# Substitutions in an antibody Fv against a bacterial DUF951 protein

The target is a bacterial DUF951 domain-containing protein, possibly a single domain of it: MPALPEISEGDVYRMRRQHPCGGWEWSVFRTGADIGMECLTCKRRVMVDRRRFESRARTLVRTADV

The starting binder is an antibody Fv: VH: EVKLEESGGGLVQPGGSMKLSCVASGITFSEFPFSWVRQSPEKGLEWVAEIETKSLDSATHYAASVKGRFTISRDDSKSSVYLQMNNLRPEDTGIYYCTTYDWSEPDIDYWGQGTSLTVSS VL: DIVLTQSPASLAVSLGQRATISCRASESYNSDGNLAVNWFQQRPGQPPKLLIYAASNLVSGVPARFSGSGSGTDFSLNIHPMEEDDTAMYFCQQMRGTLYTFGGGTKLEIK

Predicted complex (target, then binder):
Amino acid sequence: MPALPEISEGDVYRMRRQHPCGGWEWSVFRTGADIGMECLTCKRRVMVDRRRFESRARTLVRTADV
Amino acid sequence: EVKLEESGGGLVQPGGSMKLSCVASGITFSEFPFSWVRQSPEKGLEWVAEIETKSLDSATHYAASVKGRFTISRDDSKSSVYLQMNNLRPEDTGIYYCTTYDWSEPDIDYWGQGTSLTVSS
Amino acid sequence: DIVLTQSPASLAVSLGQRATISCRASESYNSDGNLAVNWFQQRPGQPPKLLIYAASNLVSGVPARFSGSGSGTDFSLNIHPMEEDDTAMYFCQQMRGTLYTFGGGTKLEIK
């Protein structure tokens, strides 16, 4: 199954729309059917379905390798 | 088409208890966190409590002024949020709003019309 | 524990003129410098309604005469030109995870 989308825990994404707290970047804390995201500015956590995540993410900013 | 309807407010004596309800429709309830926000002439708008989605373990958070006295809960099978309020004080008087927002549409927020609570002798 | 201080508490503005409402935060996040406030309008007998999110993003359907600006700890809401429908209370708000705070509100009315 090498064809699965590569969304990994610890990855950081910039979203298409600014979070109401003022933040733009979110880290992935959980993967699966739903994606767990944490806003790096205010630490808000949300769970969104994978298709909605993919439509809302703009740019992979950095990967989890640390 | 999204609707939040609060109920359960009324007149109660100091030291009494009251339970508020909020029924949500037009959304996938399980995907949303919910908050209670209250409003009074003296204090304006004041956030009271929030409950996170079940997928985030339905974690609860409280303002310091209500911690230990109020309990927020959710029943996803009924699309409902509750606020159990114990040991009520005159300072708890106000209009209580149920609120949420959609992370994927950050320019959309949802508020109910509010339910009135009066704590007085 | 961010405190939001709004000024003025009350403002009367002639039709067609500019209304400016200030919101000052007691502190700013240092993590990425992006902290911002949201602006709500509350007409009599109604719940608050979001106008502007993250300091300057106008909500869909809100008239272009509303605008927001500011950064760090100092933010403002502008209404130009002032219209009769704009008579309301205005609140700034900030989100910090699940900790929300509101400014004390500004009553705006036609002079």

The site includes a target loop running from R17 to W24, a turn at T41 and C42, strand residues M15, W26, F29, R30 and K43 to V48, and helical R52 and R56. It mixes positive charge with hydrophobic surface.

Numbering is sequential along each chain, and binder residues are marked VH or VL. Each trial is compared with the parent sequence, the best design up to that point. All structures and outcomes here are computed, and none has been tested at the bench.

## Trial 1

Q: What happens with L to T at position 56 of VH, in CDR-H2?

A: The substitution is predicted to be neutral, and the parent sequence stays. The leucine lies against target F29, R45, V46 and M47, while the shorter threonine reaches only R45. New contacts from VL M95 and G97 to target R44 may compensate, although VL also loses contacts along the target loop.

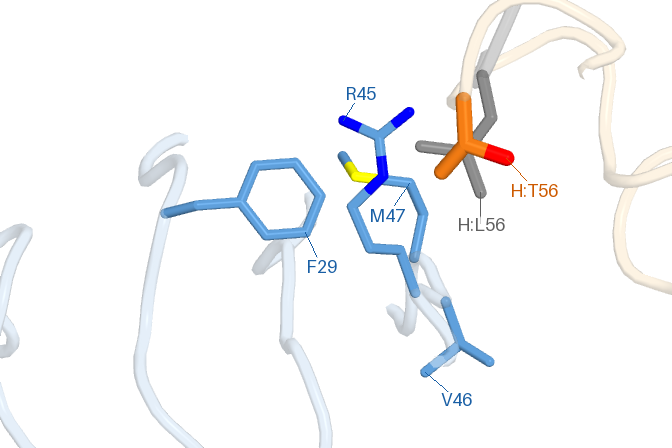
VH L to T at position 56 beside target F29, R45, V46 and M47, with the old side chain gray, the new one orange and the target blue. Dashes in these pictures mark polar contacts in a single prediction; the text follows the consensus of the predictions, so the two can differ.

## Trial 2

Q: What if VH takes S to W at position 55 and L to M at position 56, while VL takes S to Y at position 31 and A to W at position 54?

A: The result is a large predicted loss, and the set is discarded. In the parent, VH S55 hydrogen-bonds through backbone to target R30, VH L56 covers the neighboring hydrophobic patch, VL S31 grazes target T41, and VL A54 meets target Q18 and P20. The variant cannot be placed reliably on the target. Crowding by the added rings is plausible, but no single substitution can be blamed.

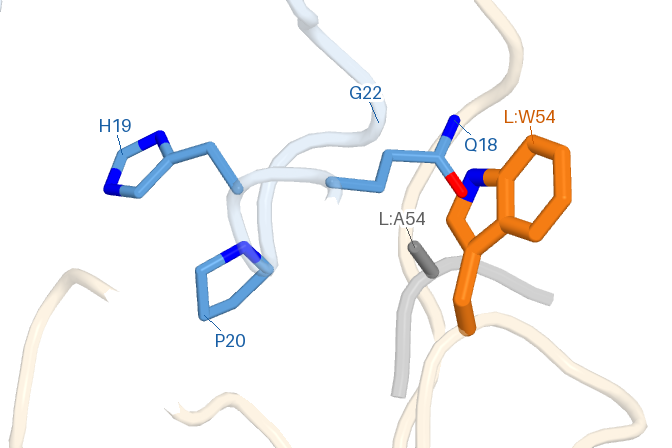
VL A to W at position 54, with target Q18, H19, P20 and G22.

## Trial 3

Q: How does N to T at position 34 of VL, in CDR-L1, fare?

A: Computed binding holds level, so the asparagine stays. It rests against target G23, whereas threonine only brushes target C21, G22 and T41. Elsewhere, VH S104 gains a hydrogen bond to target R56 and VH Y101 loses one to target H19. The G23 contact seems dispensable.

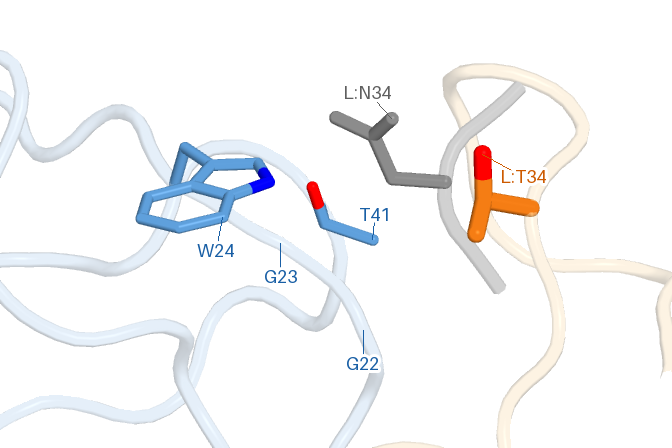
VL N to T at position 34, with target G22, G23, W24 and T41.

## Trial 4

Q: What follows from E to Q at position 52 of VH, in CDR-H2?

A: Computed binding goes up, and this becomes the parent sequence. The glutamate has no lasting partner on the target, but glutamine hydrogen-bonds to the backbone of target R45. An amide can donate a hydrogen bond where a carboxylate only accepts, which may explain the gain even though VH Y101 loses its bond to target H19.

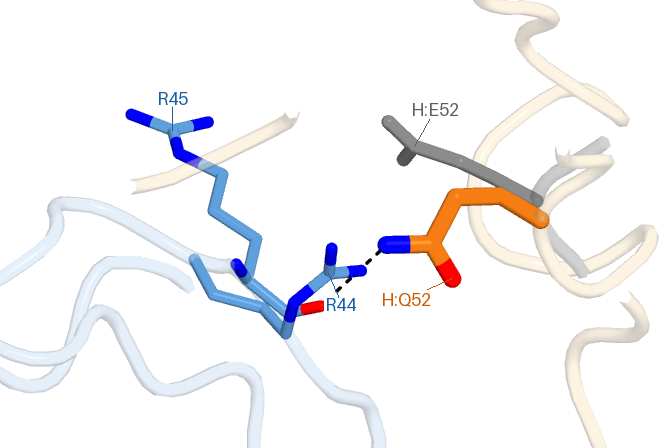
VH E to Q at position 52, with target R44 and R45.

## Trial 5

Q: What does A to P at position 36 of VL, in CDR-L1, do?

A: It is predicted to be neutral and is not kept. Alanine makes a backbone-to-backbone hydrogen bond with target C21. Proline, which lacks a backbone NH, loses that bond and only skims the loop. VL R96 picks up a bond to the C21 backbone, perhaps offsetting this and the lost salt bridge between VH E50 and target R44.

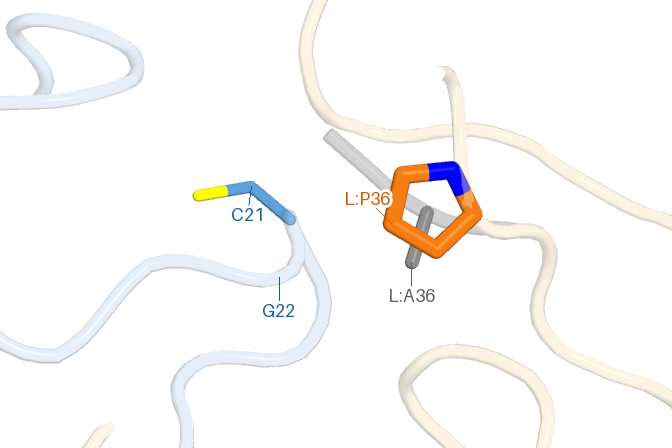
VL A to P at position 36, with target C21 and G22.

## Trial 6

Q: And S to K at position 31 of VL, in the same loop?

A: There is no predicted gain or loss, so serine remains. Neither side chain holds a contact with the target, leaving the added charge without a partner there. VL L35 slips away from target T41 at no evident cost.

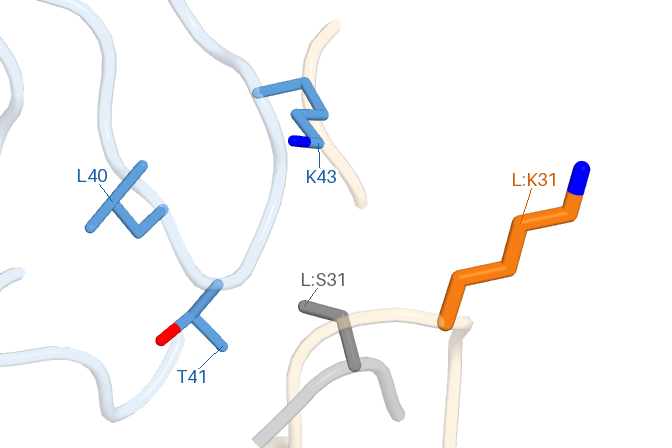
VL S to K at position 31, with target L40, T41 and K43.

## Trial 7

Q: What comes of changing VL by D to S at position 32, L to M at position 35, Y to N at position 53 and G to Y at position 97?

A: The combination is predicted to be deleterious and is dropped. VL S32 keeps the hydrogen bond to target T41, but both it and VL M35 give up the close fit against that residue. At framework position 53, contact moves from target Q18 to P20. VL Y97 leans on target K43 and R44, keeping the backbone bond to C42 but losing the one to R44. VH D102 also loses a salt bridge with target R52. Any of these could contribute.

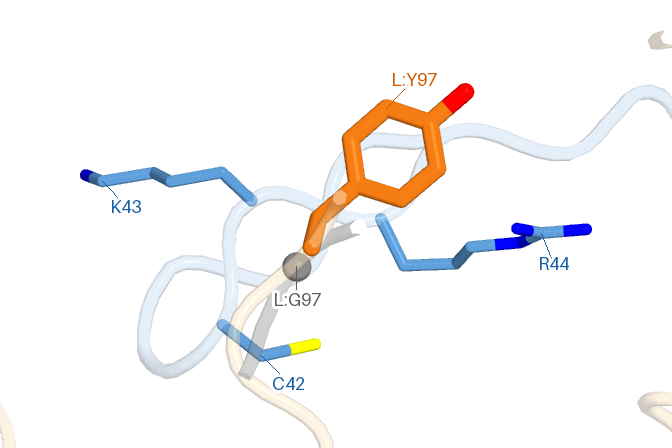
VL G to Y at position 97, with target C42, K43 and R44.

## Trial 8

Q: What is the effect of A to L at position 54 of VL, in CDR-L2?

A: Computed binding is about the same, and the parent sequence stands. Leucine meets target Q18 and P20 just as alanine does, so there appears to be room for it. Elsewhere, VH S104 gains a hydrogen bond to target R56, while VH E50, Q52 and S55 lose their polar links to target R44, R45 and R30. These shifts may roughly cancel.

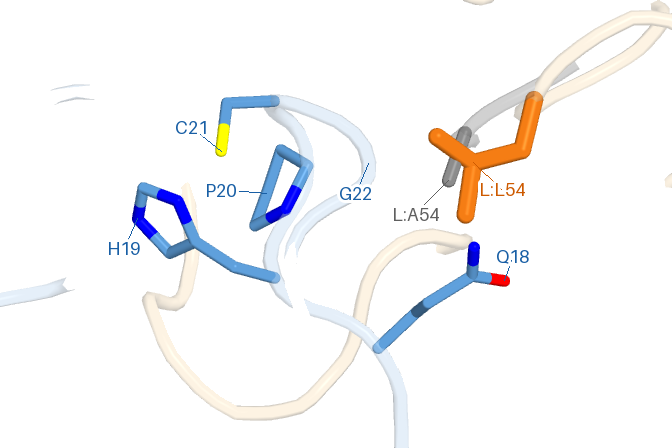
VL A to L at position 54, with target Q18 through G22.

## Trial 9

Q: How about D to G at position 32 of VL, in CDR-L1?

A: The prediction is neutral, so aspartate is retained. It touches and hydrogen-bonds to target T41, and glycine does neither. VL L35 also leaves T41, and VL G97 loses its backbone bond to target C42. The contacts do not explain why this costs so little.

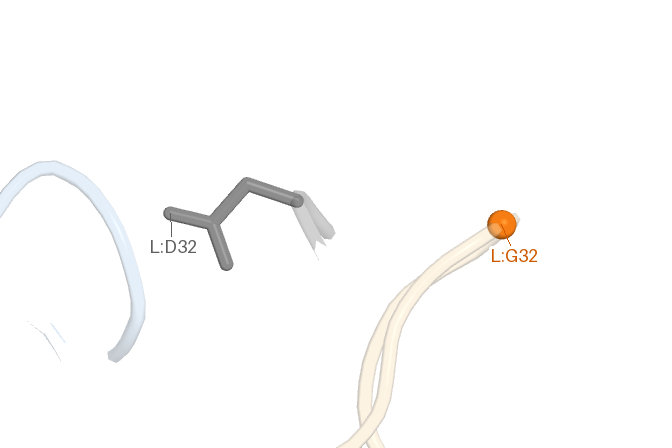
VL D to G at position 32, with the old binder laid onto the new pose and no target residue near enough to draw.

## Trial 10

Q: What happens when a charge is reversed by E to K at position 105 of VH, in CDR-H3?

A: Computed binding is essentially unchanged, and glutamate stays. It forms salt bridges with target R17 and R56, while lysine engages neither. Exposed salt bridges often add little because water competes for the charges, which could be the case here.

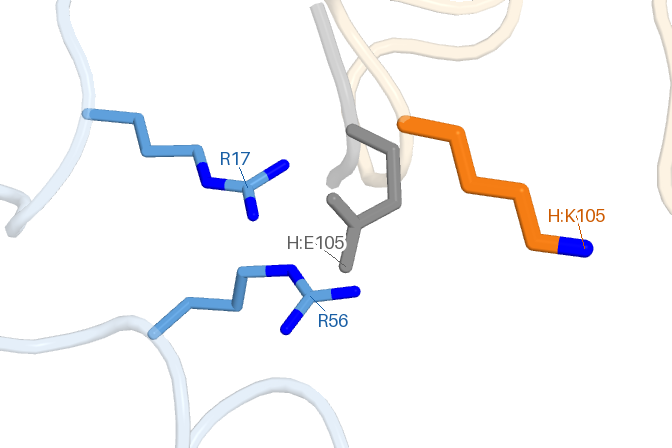
VH E to K at position 105, with target R17 and R56.

## Trial 11

Q: What does T to W at position 98 of VL, in CDR-L3, bring?

A: It is predicted to be neutral and is set aside. Threonine is clear of the target, and tryptophan only grazes target R44, probably burying too little surface to matter. VL L35 again loses touch with target T41.

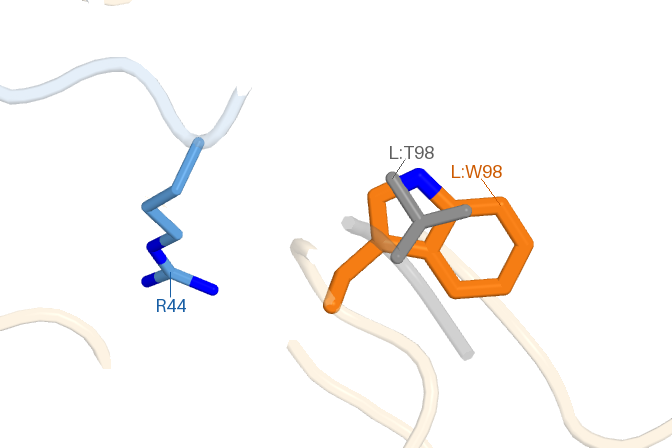
VL T to W at position 98, with target R44.

## Trial 12

Q: What if VH takes T to I at position 53, while VL takes R to Y at position 96, T to S at position 98 and Y to W at position 100?

A: The set is predicted to be beneficial and becomes the parent sequence. VH I53 lies against target M47, which threonine did not engage. VL Y96 settles onto target C42, which arginine only brushed. VL S98 just reaches target R44, and VL W100 gives up the tyrosine's hydrogen bond to it. VH E31 also no longer sits near the like charge of target D49. Better hydrophobic contact and less repulsion are plausible causes, but the credit cannot be divided.

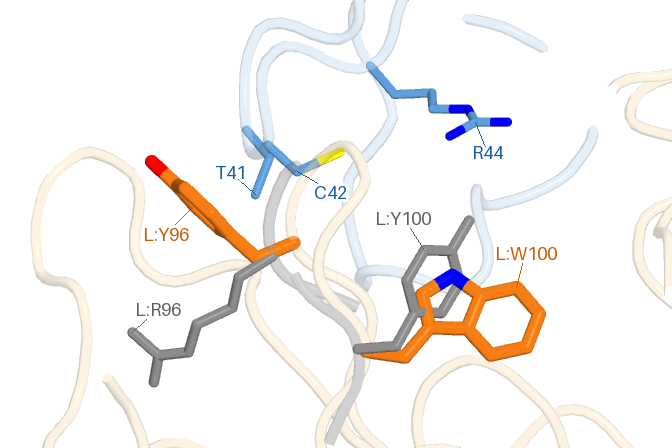
VL R to Y at position 96 and Y to W at position 100, with target T41, C42 and R44.

## Trial 13

Q: How does D to W at position 109 of VH, in CDR-H3, turn out?

A: There is a predicted gain, and the substitution is carried forward. Aspartate makes no lasting target contact, whereas tryptophan rests against target P20, and VL M95 now reaches target C21. Aromatic faces pair well with proline rings, which may outweigh the lost salt bridge between VH D107 and target R17.

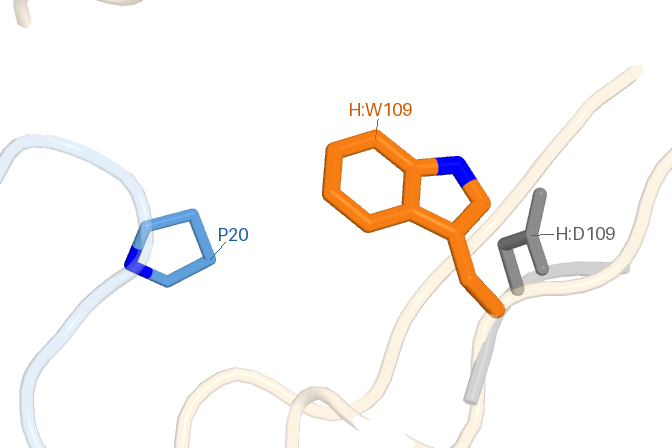
VH D to W at position 109, with target P20.

## Trial 14

Q: What about E to D at position 105 of VH?

A: Computed binding goes neither up nor down, so glutamate remains. The shorter aspartate keeps the salt bridge to target R17 but no longer reaches R56, and VH D107 pairs with R17 again. Since lysine is also tolerated, this position seems to contribute little through charge.

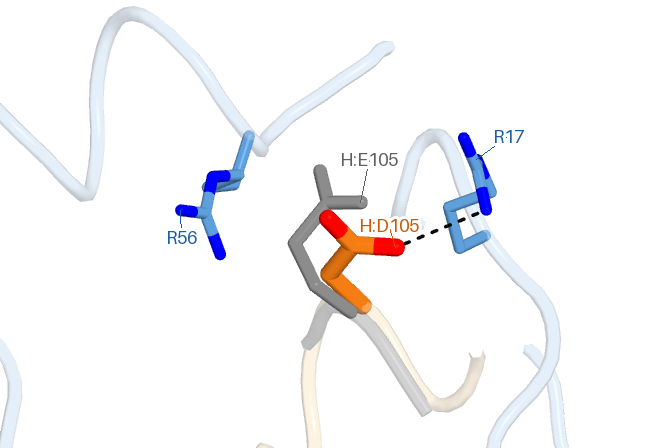
VH E to D at position 105, with target R17 and R56.

## Trial 15

Q: What follows from L to Y at position 99 of VL, in CDR-L3?

A: The substitution is predicted to be neutral and is not adopted. Neither residue engages the target, and the other contacts hold. The ring presumably has no target surface within reach.

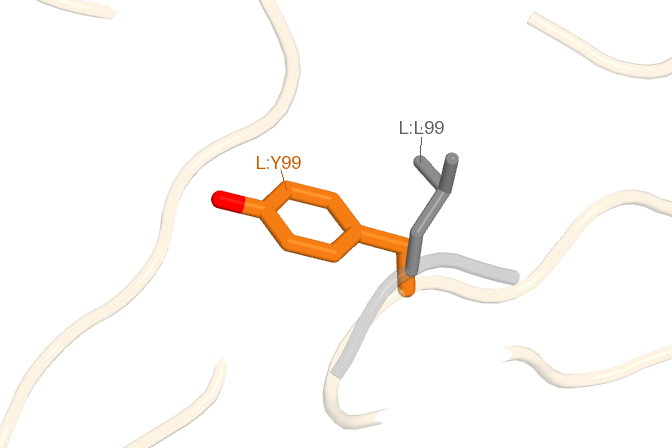
VL L to Y at position 99, with no target residue near enough to draw.

## Trial 16

Q: And G to K at position 33 of VL, in CDR-L1?

A: Computed binding stays level, and the parent sequence is unchanged. Neither residue has a target partner, but VL D32 lets go of target T41 and VL L35 of target C21. Replacing glycine may reshape the loop, though these edge contacts appear to matter little.

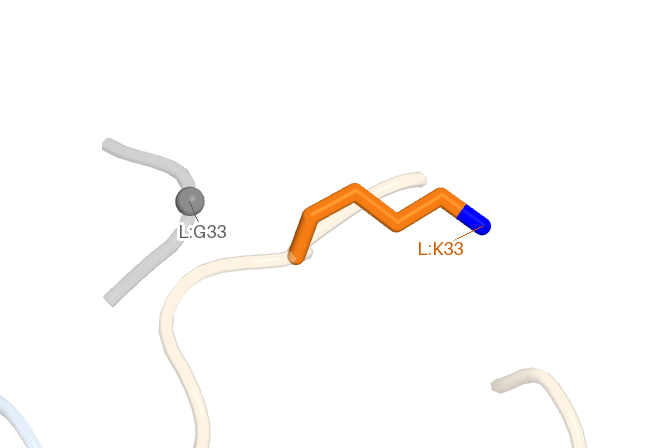
VL G to K at position 33, with no target residue close enough to show.

## Trial 17

Q: What if VH takes P to F at position 33, E to S at position 50 and S to F at position 55, while VL takes Y to R at position 96?

A: Computed binding goes down sharply, and the set is rejected. VH F33 presses against target R44, which proline only grazed, while VH S50 loses the salt bridge to it. VH F55 trades the backbone hydrogen bond to target R30 for contact with R30 and M47, and VH L56 leaves target V46. VL R96 gives up the tyrosine's fit against target C42 and K43. The new rings apparently fail to make up for these losses, but no one cause is isolated.

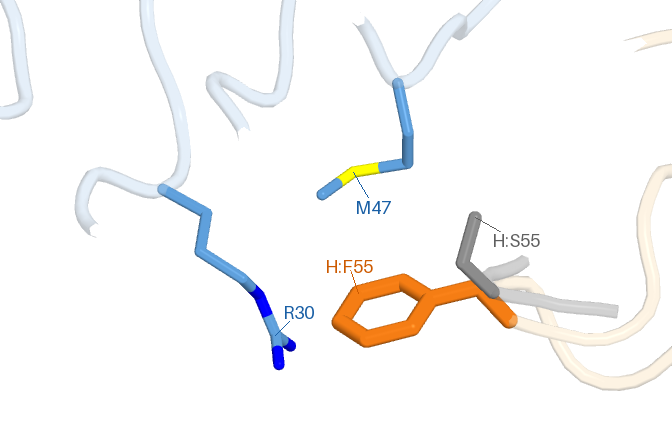
VH S to F at position 55, with target R30 and M47.

## Trial 18

Q: What does A to P at position 36 of VL do in the current parent sequence?

A: It is again predicted to be neutral, and alanine stays. The backbone bond to target C21 disappears, and proline now sits against C21 and G22. VL D32 and L35 lose their contacts with target T41 and C21, respectively. In both backgrounds, the alanine's bond appears replaceable.

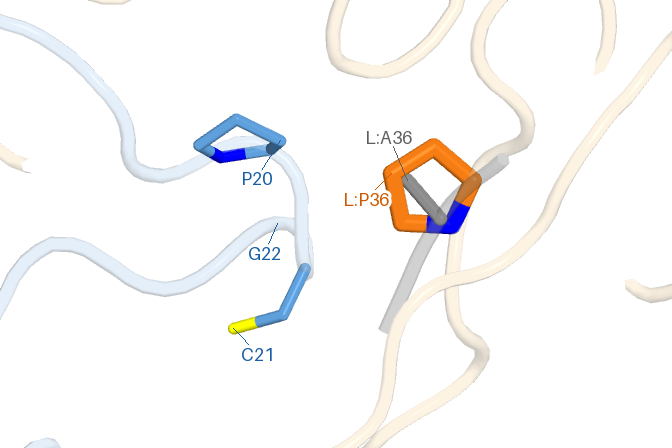
VL A to P at position 36, with target P20, C21 and G22.

## What the predictions favor

The best design is the parent sequence from trial 13: VH: EVKLEESGGGLVQPGGSMKLSCVASGITFSEFPFSWVRQSPEKGLEWVAEIQIKSLDSATHYAASVKGRFTISRDDSKSSVYLQMNNLRPEDTGIYYCTTYDWSEPDIWYWGQGTSLTVSS VL: DIVLTQSPASLAVSLGQRATISCRASESYNSDGNLAVNWFQQRPGQPPKLLIYAASNLVSGVPARFSGSGSGTDFSLNIHPMEEDDTAMYFCQQMYGSLWTFGGGTKLEIK

It carries E to Q at position 52, T to I at position 53 and D to W at position 109 in VH. In VL it carries R to Y at position 96, T to S at position 98 and Y to W at position 100. Together they give a large predicted gain over the start, with a confidently modelled interface.

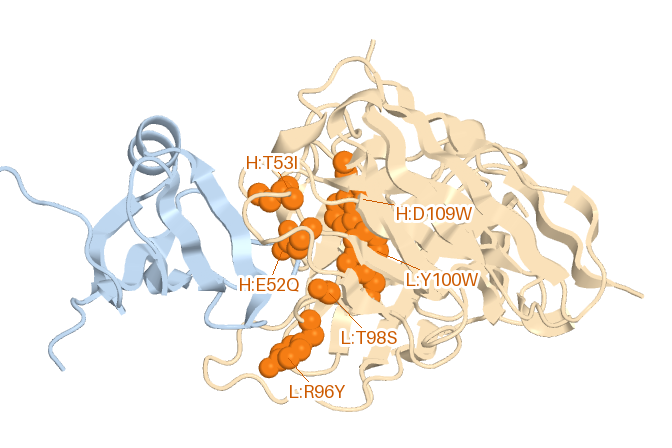
The whole final complex, with the target pale blue, the binder pale orange and side chains that differ from the start as orange spheres.

The predictions favor enclosing target P20, with an aromatic at VH 109 joining VH Y101 and P106 and VL N38, A54 and M95. Along the target strand, they favor an amide at VH 52 for the R45 backbone. Hydrophobic VH I53 at target M47 and aromatic VL Y96 at target C42 and K43 are supported only as part of a set.

Throughout the run, tryptophan stays at VH 103, and in the final model it covers target M15, W26, V46 and V48, though its importance is untested. VH L56 covers the adjacent patch but tolerates threonine. Acidic VH E31, E50 and E105 face the target's arginines, yet position 105 accepts either charge. Single substitutions in CDR-L1 and added bulk at VL 98 or 99 bring no predicted benefit.

The predictions argue against combinations that put a large aromatic at VH 55, a feature of both large losses, though never tested alone. They also disfavor changing VL 32, 35, 53 and 97 together as in trial 7. Overall, they favor uncharged side chains that reach the target's exposed backbone and nonpolar surface.